# Side-chain replacements in a nanobody against a GntR family regulator

A glutamate on a surface loop was the most distinctive residue of this site, an acidic side chain beside a proline, a glycine and several hydrophobic neighbours. It belonged to the target, a GntR family transcriptional regulator from Erysipelotrichaceae, and the binder was a 123-residue nanobody. All structures and binding outcomes here were computed, not measured.

Target sequence: MKILISNYSSLPIYEQIREQIKEAILKGEIEPGSMLPSIRVLASQCKVGVITVKRAYEELEKEGLIFNRQGKGCFVKEINQEEVIKLYEQQLKEQIKELCRFCKEHAISETRMLALIEECKEEE

Starting nanobody: QVQLQESGGGLVQPGGSLRLSCAASGDISRVFRMGWYRQAPGHQRELVAVKRIFGSEKYTESVKGRFTISRDNARKMVYLQMNSLKPEDTAVYYCNARASNPEVNIFETDDYWGQGTQVTVSS

A model of the two together, with the target as the first chain:
């Protein structure tokens, strides 16, 4: 799987790179401990500026998903399944909070919200 | 290109110990994981233990507490200390090195294998 850049996305390019690498790490599609491309190589492959890739890598490092070893490169950090689940649960919590705020703002009852959730489960 | 050479196999009685060694040579700069696999007659090759260069060690359930993987960076060696050996541990043991291919595809890795060393546990 390659990194795909869309000029029609509302996300900045560095964010598109960050999200795709993050999801690949969390799904186990990039093996823990393996090396990522150098900033220059990835910038060339994606046809973007070096600063864009550097920013994406810096954000991934701040999130604890990759680490740098000076002179050796950038590597995928090993995270355990419990940590991965907690990260997804936190993301889900934030989405639920936004859903609850939307319902209150538009006078949608809790009962109606739960009914809609059940409908979405059936639709796939 | 990575070359691996195993040693240390042999015949041992149940409850005994053996230490396998694997010397790595060649272009090892991209190797990020080394480990041991084994294959018994009529079975598929299975993971025994792995050690990531910048990470943890992992063991298959049947060898936990009995086997220990270790590395000597100075000698570029990987070891498998096998204690409390059982007849079911009888197999050919292969050293493995896994290397990154980030310039081609971040999702691709290369596996390198030694020729194997026989471990036989019988009374």
């Amino acid at each position: 799987m390659k990194i795909l850049i869309s000029n029609y996305s509302s996300l900045p390019i560095y964010e598109q790179i960050r999200e795709q690498i993050k999801e690949a790490i969390l799904k186990g599609e990039i093996e823990p401990g393996s090396m990522l491309p150098s900033i220059r190589v990835l910038a060339s492959q994606c046809k973007v500026g070096v600063i864009t890739v550097k920013r994406a890598y810096e954000e991934l490092e701040k999130e604890g998903l990759i680490f740098n070893r000076q002179g050796k490169g950038c590597f995928v950090k090993e995270i355990n399944q419990e940590e991965v689940i907690k990260l997804y649960e936190q993301q889900l919590k934030e989405q639920i909070k936004e859903l609850c705020r939307f319902c209150k703002e538009h006078a949608i009852s809790e009962t109606r919200m739960l009914a809609l959730i059940e409908e979405c489960k059936e639709e796939e | 290109q990575v070359q691996l050479q195993e040693s240390g196999g042999g015949l041992v009685q149940p409850g005994g110990s053996l230490r396998l060694s694997c010397a790595a040579s060649g272009d090892i700069s991209r190797v990020f994981r080394m480990g041991w696999y084994r294959q018994a007659p009529g079975h598929q090759r299975e993971l025994v233990a792995v050690k990531r260069i910048f990470g943890s060690e992992k063991y298959t359930e049947s060898v936990k507490g009995r086997f220990t993987i270790s590395r000597d960076n100075a000698r570029k060696m990987v070891y498998l200390q096998m204690n409390s050996l059982k007849p079911e541990d009888t197999a050919v043991y292969y050293c493995n090195a896994r290397a990154s291919n980030p310039e081609v595809n971040i999702f691709e890795t290369d596996d390198y294998w030694g020729q194997g060393t026989q471990v036989t546990v019988s009374s």

Numbering runs sequentially along each chain, with no antibody scheme. Replacements were always made in the nanobody, and each design was built on and compared with the template, meaning the best design up to that point.

## Design 1: F54L and R98L

Swapping in F54L and R98L was predicted to leave the nanobody a far weaker binder. Phe54 in CDR2 had rested against the target's Phe67, Arg69 and Phe75, while Arg98 in CDR3 had formed a salt bridge with the loop glutamate, Glu31. The variant could not be placed reliably. Losing the ring, the charge or both may have been responsible.

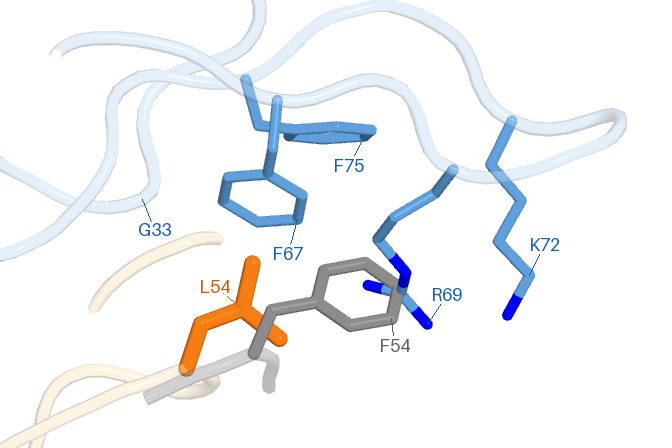
F54L near target Phe67, Arg69 and Phe75, with the old side chain gray, the new one orange and target residues blue, as in all close-ups. In every panel, a dashed line is a polar contact in that particular model; the text counts only contacts that most of the models share.

## Design 2: S56G

Due to S56G, the modelled interaction was undermined. Ser56 in CDR2 had hydrogen-bonded to the target's Glu78 through both backbone and side chain. Glycine kept only the backbone bond, so the hydroxyl was probably useful.

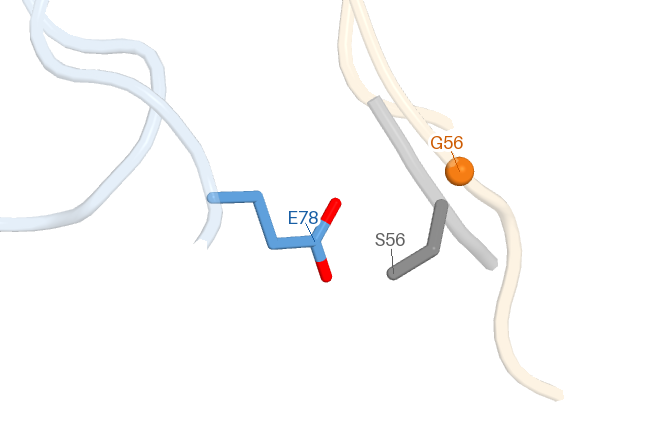
S56G beside target Glu78.

## Design 3: I106Y

I106Y was expected to weaken binding greatly. Ile106 in CDR3 had leaned on the target's Pro37, and tyrosine gave no dependable pose. Its long, polar-tipped ring may have fitted poorly, though there were no contacts to confirm that.

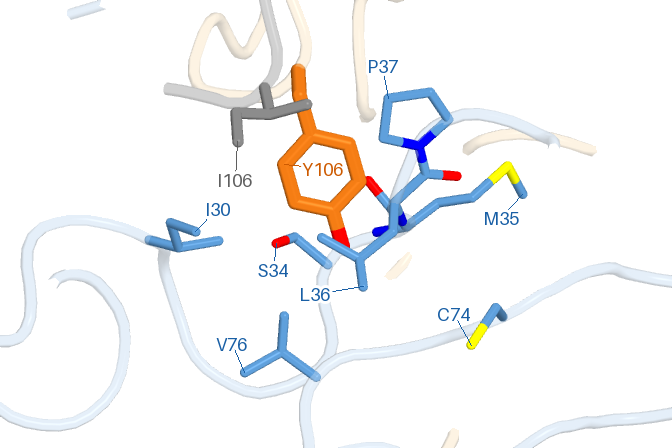
I106Y laid onto the earlier design's pose, near target Ile30, Met35, Leu36 and Pro37.

## Design 4: R33N

Swapping in R33N made for a much weaker predicted binder. Arg33 in CDR1 had also formed a salt bridge with the target's Glu31. With the shorter, neutral asparagine, no convincing complex emerged, which suggested that charge and reach mattered here.

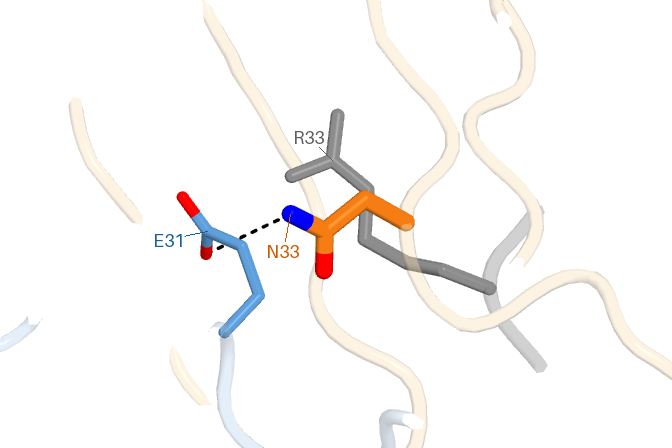
R33N beside target Glu31.

## Design 5: S100N and I106L

With S100N and I106L, the computed interaction was reinforced. In CDR3, Asn100 kept serine's packing and backbone hydrogen bond with the target's Met35, and added contact with Ser34. Leu106 stayed on Pro37 and reached the helical Gln45. Next door, the nanobody's Phe107 left Ala24 and gained Leu36 and Pro37.

Leucine branches farther from the backbone than isoleucine, which may have let the loop settle better, but neither replacement could be credited alone. Both were carried into the new template.

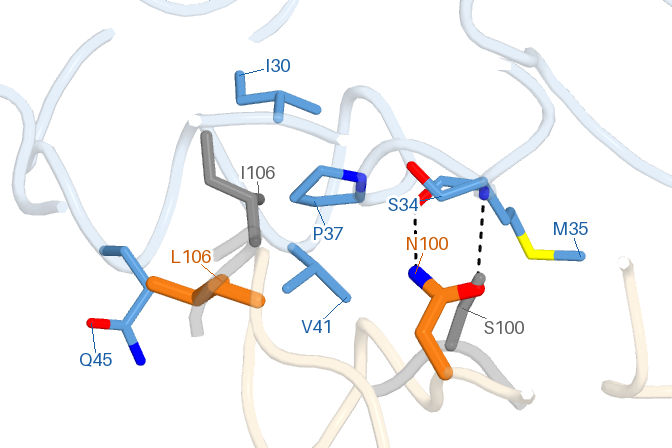
S100N and I106L near target Ser34, Met35, Pro37 and Gln45.

## Design 6: I53R

I53R was expected to improve binding. Ile53 in CDR2 had made no lasting contact, whereas arginine lay against the target's Phe75. Its long chain and flat, charged tip plausibly suited that aromatic surface. The gain came even though the nanobody's Arg52 lost its hydrogen bond to the Pro32 backbone and its salt bridge with Glu78. Arg53 joined the template.

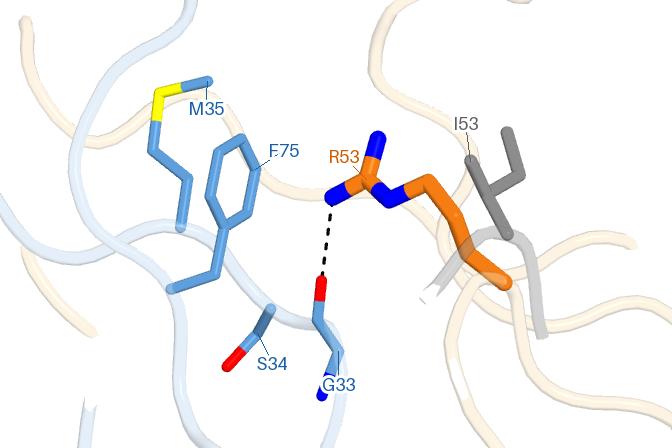
I53R near target Gly33, Ser34, Met35 and Phe75.

## Design 7: F107W

Swapping in F107W left the nanobody about as good a binder in the prediction. Phe107 had occupied a hydrophobic patch formed by the target's Met1, Ile3, Ile21, Ile30, Leu36, Pro37 and Leu42. Tryptophan touched the same residues, so the larger ring apparently fitted without adding anything. The template kept phenylalanine.

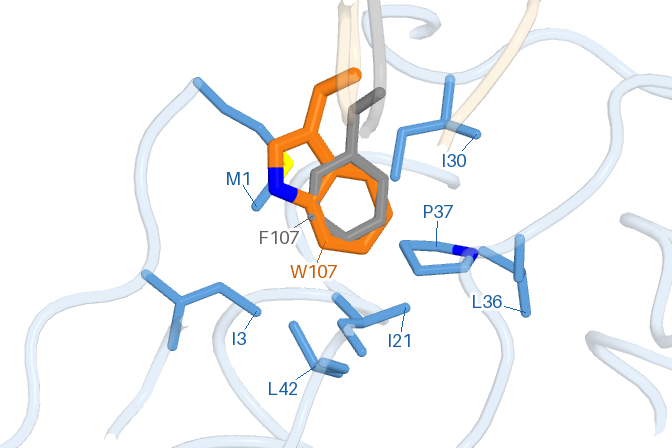
F107W among target Met1, Ile3, Ile21, Ile30, Leu36, Pro37 and Leu42.

## Design 8: F32Y and L106F

Due to F32Y and L106F, the predicted interaction was weakened. Tyr32 in CDR1 preserved phenylalanine's packing on the target's Glu31, Gly33 and Ser34, and added a hydrogen bond to Glu31. Phe106 kept Pro37 but traded Gln45 for Ile3, Ile30 and Leu36, while the nanobody's Phe107 lost Leu36 and Pro37. The neighbouring rings may have competed for one patch, although tyrosine could also have contributed.

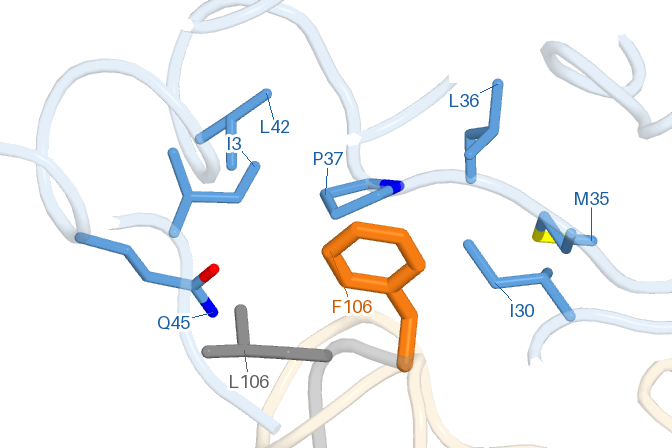
L106F near target Ile3, Ile30, Leu36, Pro37 and Gln45.

## Design 9: R33I

R33I was expected to weaken binding. The salt bridge to the target's Glu31 disappeared, and isoleucine found no stable partner. Elsewhere, the nanobody's Arg52 regained its bond to the Pro32 backbone and Phe107 lost Ile3. Polar and hydrophobic neutral residues had now both fallen short, pointing to a need for positive charge.

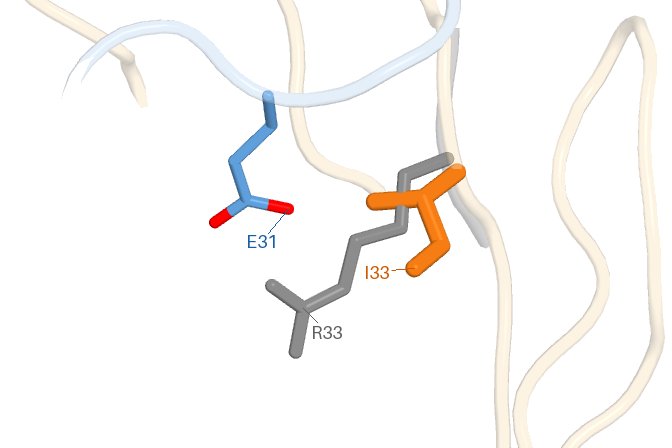
R33I beside target Glu31.

## Design 10: L106V

Swapping in L106V gave a weaker binder in the model. Valine held on to the target's Pro37 but moved from Gln45 to Ile30 and Leu36, and the nanobody's Phe107 again lost Leu36 and Pro37. Since a small residue produced this shift too, shape seemed to matter more than bulk alone.

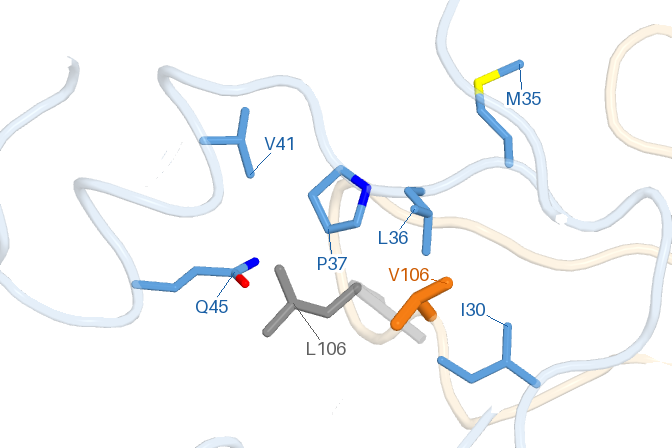
L106V near target Ile30, Leu36, Pro37 and Gln45.

## Design 11: F107L

Due to F107L, the computed interaction was undermined. Leucine touched only the target's Met1 and Glu29, leaving most of the hydrophobic patch behind. The nanobody's Leu106 moved from Gln45 to Ile30, and Phe54 lost Arg69. New hydrogen bonds, from the nanobody's Glu103 backbone to Gln45 and from Asn105 to the Met1 backbone, did not compensate. The patch appeared to need a broad aromatic side chain.

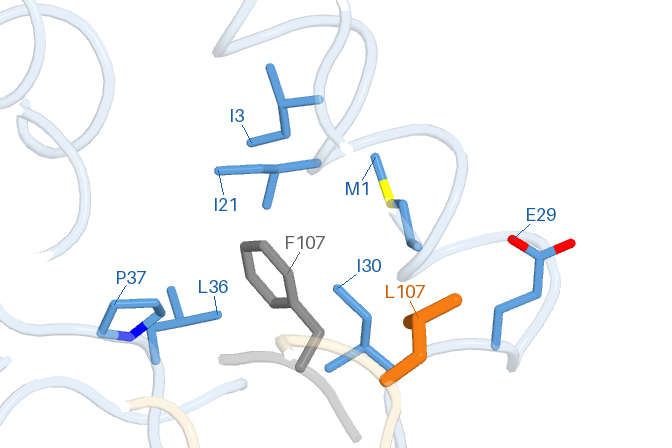
F107L near target Met1, Glu29, Ile30, Leu36 and Pro37.

## Design 12: R52L and L106Q

R52L and L106Q together were expected to weaken binding. In CDR2, Leu52 touched the target's Glu78 in place of Pro32, setting a hydrocarbon against an acidic residue. Gln106 hydrogen-bonded to Gln45 but gave up Pro37. Both replacements thus abandoned a proline surface, and either could have caused the decline.

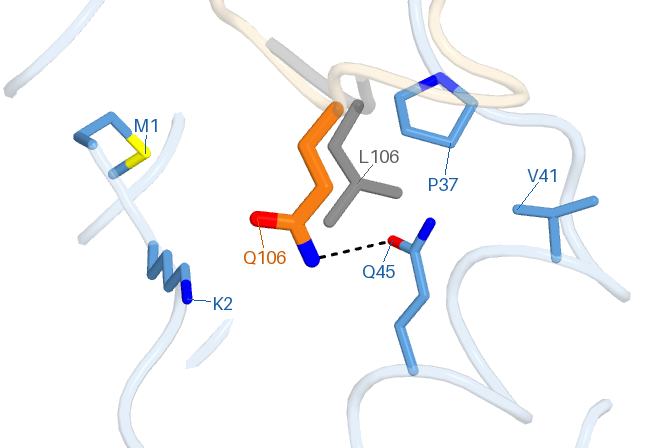
L106Q near target Pro37, Val41 and Gln45.

## Design 13: R52I and P102I

Swapping in R52I and P102I left predicted binding about as strong as before. Ile52 rested on the target's Pro32, as arginine had. Pro102 in CDR3 had covered Met35, Leu36 and Pro37, but isoleucine there made no consistent contact, while the nanobody's Leu106 picked up Val41. The replacements might have been individually neutral or have offset each other. The template was unchanged.

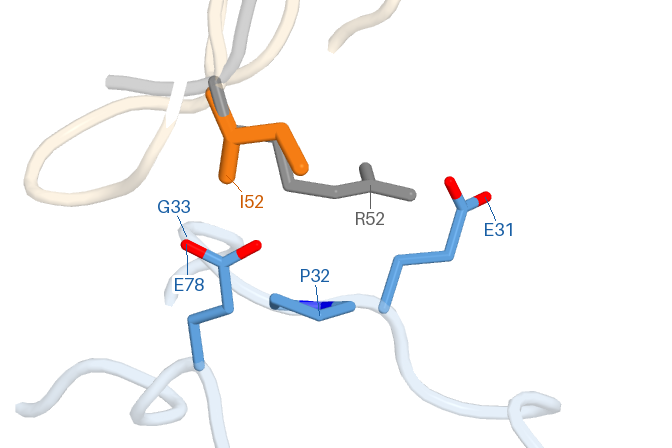
R52I near target Glu31, Pro32, Gly33 and Glu78.

## Design 14: G55L

With G55L, the modelled interaction suffered. Gly55 in CDR2 had only grazed the target's Glu78, whereas leucine pressed on Pro32 and Gly33. The nanobody's Arg52 left Pro32 for a salt bridge with Glu78, and Ser56 lost its hydrogen bonds to that glutamate. The added bulk probably disturbed a loop arrangement that glycine allowed.

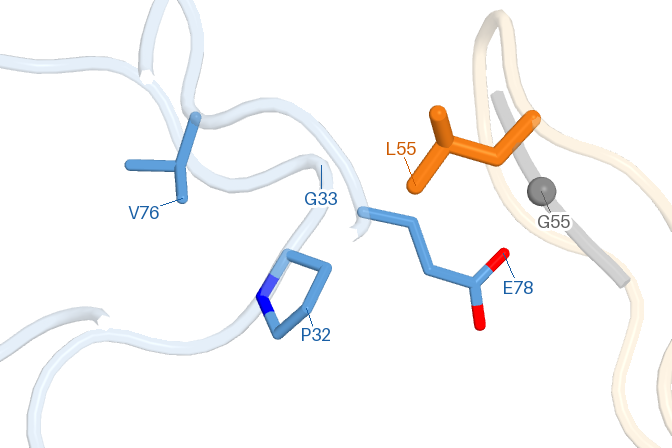
G55L near target Pro32, Gly33 and Glu78.

## Design 15: F32Y and L106I

F32Y and L106I were expected to reduce binding. Tyr32 again added a hydrogen bond to the target's Glu31. Ile106, like valine, sat on Ile30, Leu36 and Pro37 and lost Gln45, while the nanobody's Phe107 exchanged Leu36 and Pro37 for Lys2 and Ala24. That recurring displacement made position 106 the likelier cause, but F32Y was never tested alone.

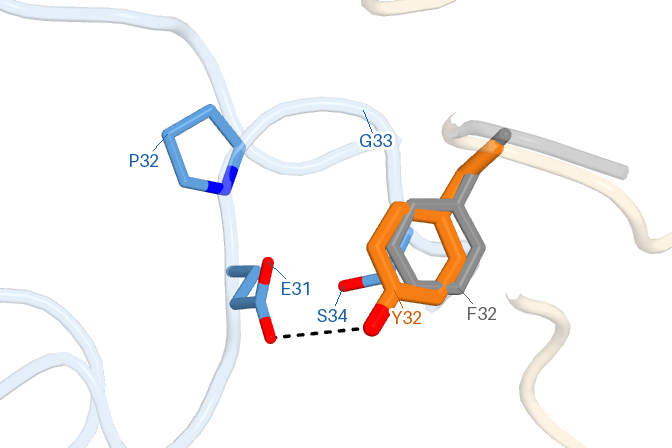
F32Y near target Glu31, Pro32, Gly33 and Ser34.

## Design 16: R52I

Swapping in R52I alone left the nanobody a stronger predicted binder. Both side chains lay against the target's Pro32, so the contacts did not explain the gain. A compact hydrophobic residue may simply have suited the proline better than a flexible, charged one. The result also suggested that P102I had cancelled this benefit in design 13. Ile52 was kept.

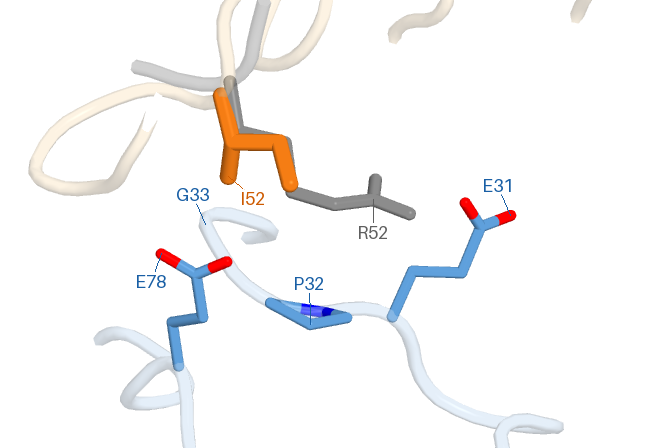
R52I beside target Pro32, with Glu31, Gly33 and Glu78.

## The resulting nanobody

Design 16 was the best overall, carrying R52I, I53R, S100N and I106L. It was predicted to bind far better than the starting nanobody, with moderate confidence in the modelled interface.

Final nanobody: QVQLQESGGGLVQPGGSLRLSCAASGDISRVFRMGWYRQAPGHQRELVAVKIRFGSEKYTESVKGRFTISRDNARKMVYLQMNSLKPEDTAVYYCNARANNPEVNLFETDDYWGQGTQVTVSS

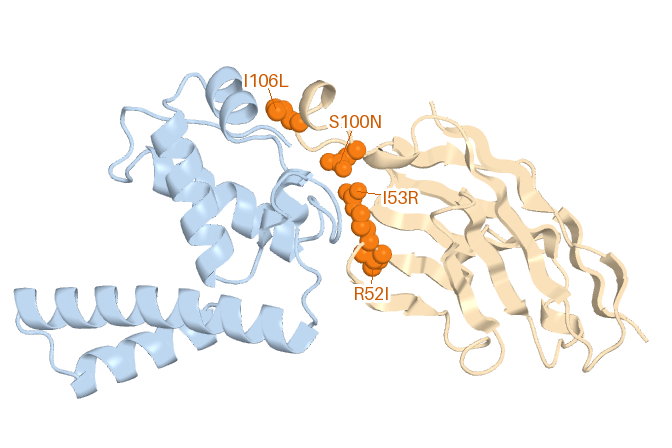
The whole final complex, with the target pale blue, the nanobody pale orange and side chains that differ from the start as orange spheres.

## What this target wanted

The predictions favored positive charge facing the target's Glu31, supplied by the nanobody's Arg33 and Arg98, with Phe32 packed alongside. The case for Arg33 was the firmer one, as Arg98 was only replaced together with Phe54.

In CDR2, they favored Ile52 on the target's Pro32, and Arg53 on Phe75, where it finally also hydrogen-bonded to the Gly33 backbone. Phe54 covered Phe67 and Phe75. Glycine at 55 appeared to let Ser56 bond to Glu78, which also paired with the nanobody's Lys58 in the final model.

In CDR3, they favored an aromatic residue at 107 for the hydrophobic patch, with phenylalanine and tryptophan about equal. Beside it, Leu106 spanned the target's Pro37 and Gln45, Pro102 covered Met35 to Pro37, and Asn100 bonded to the Met35 backbone.

The predictions argued against neutralizing position 33, adding bulk at 55, removing the hydroxyl at 56, shrinking 107 to leucine, or putting an aromatic or beta-branched residue at 106, where it tended to crowd Phe107 off the target's Leu36 and Pro37.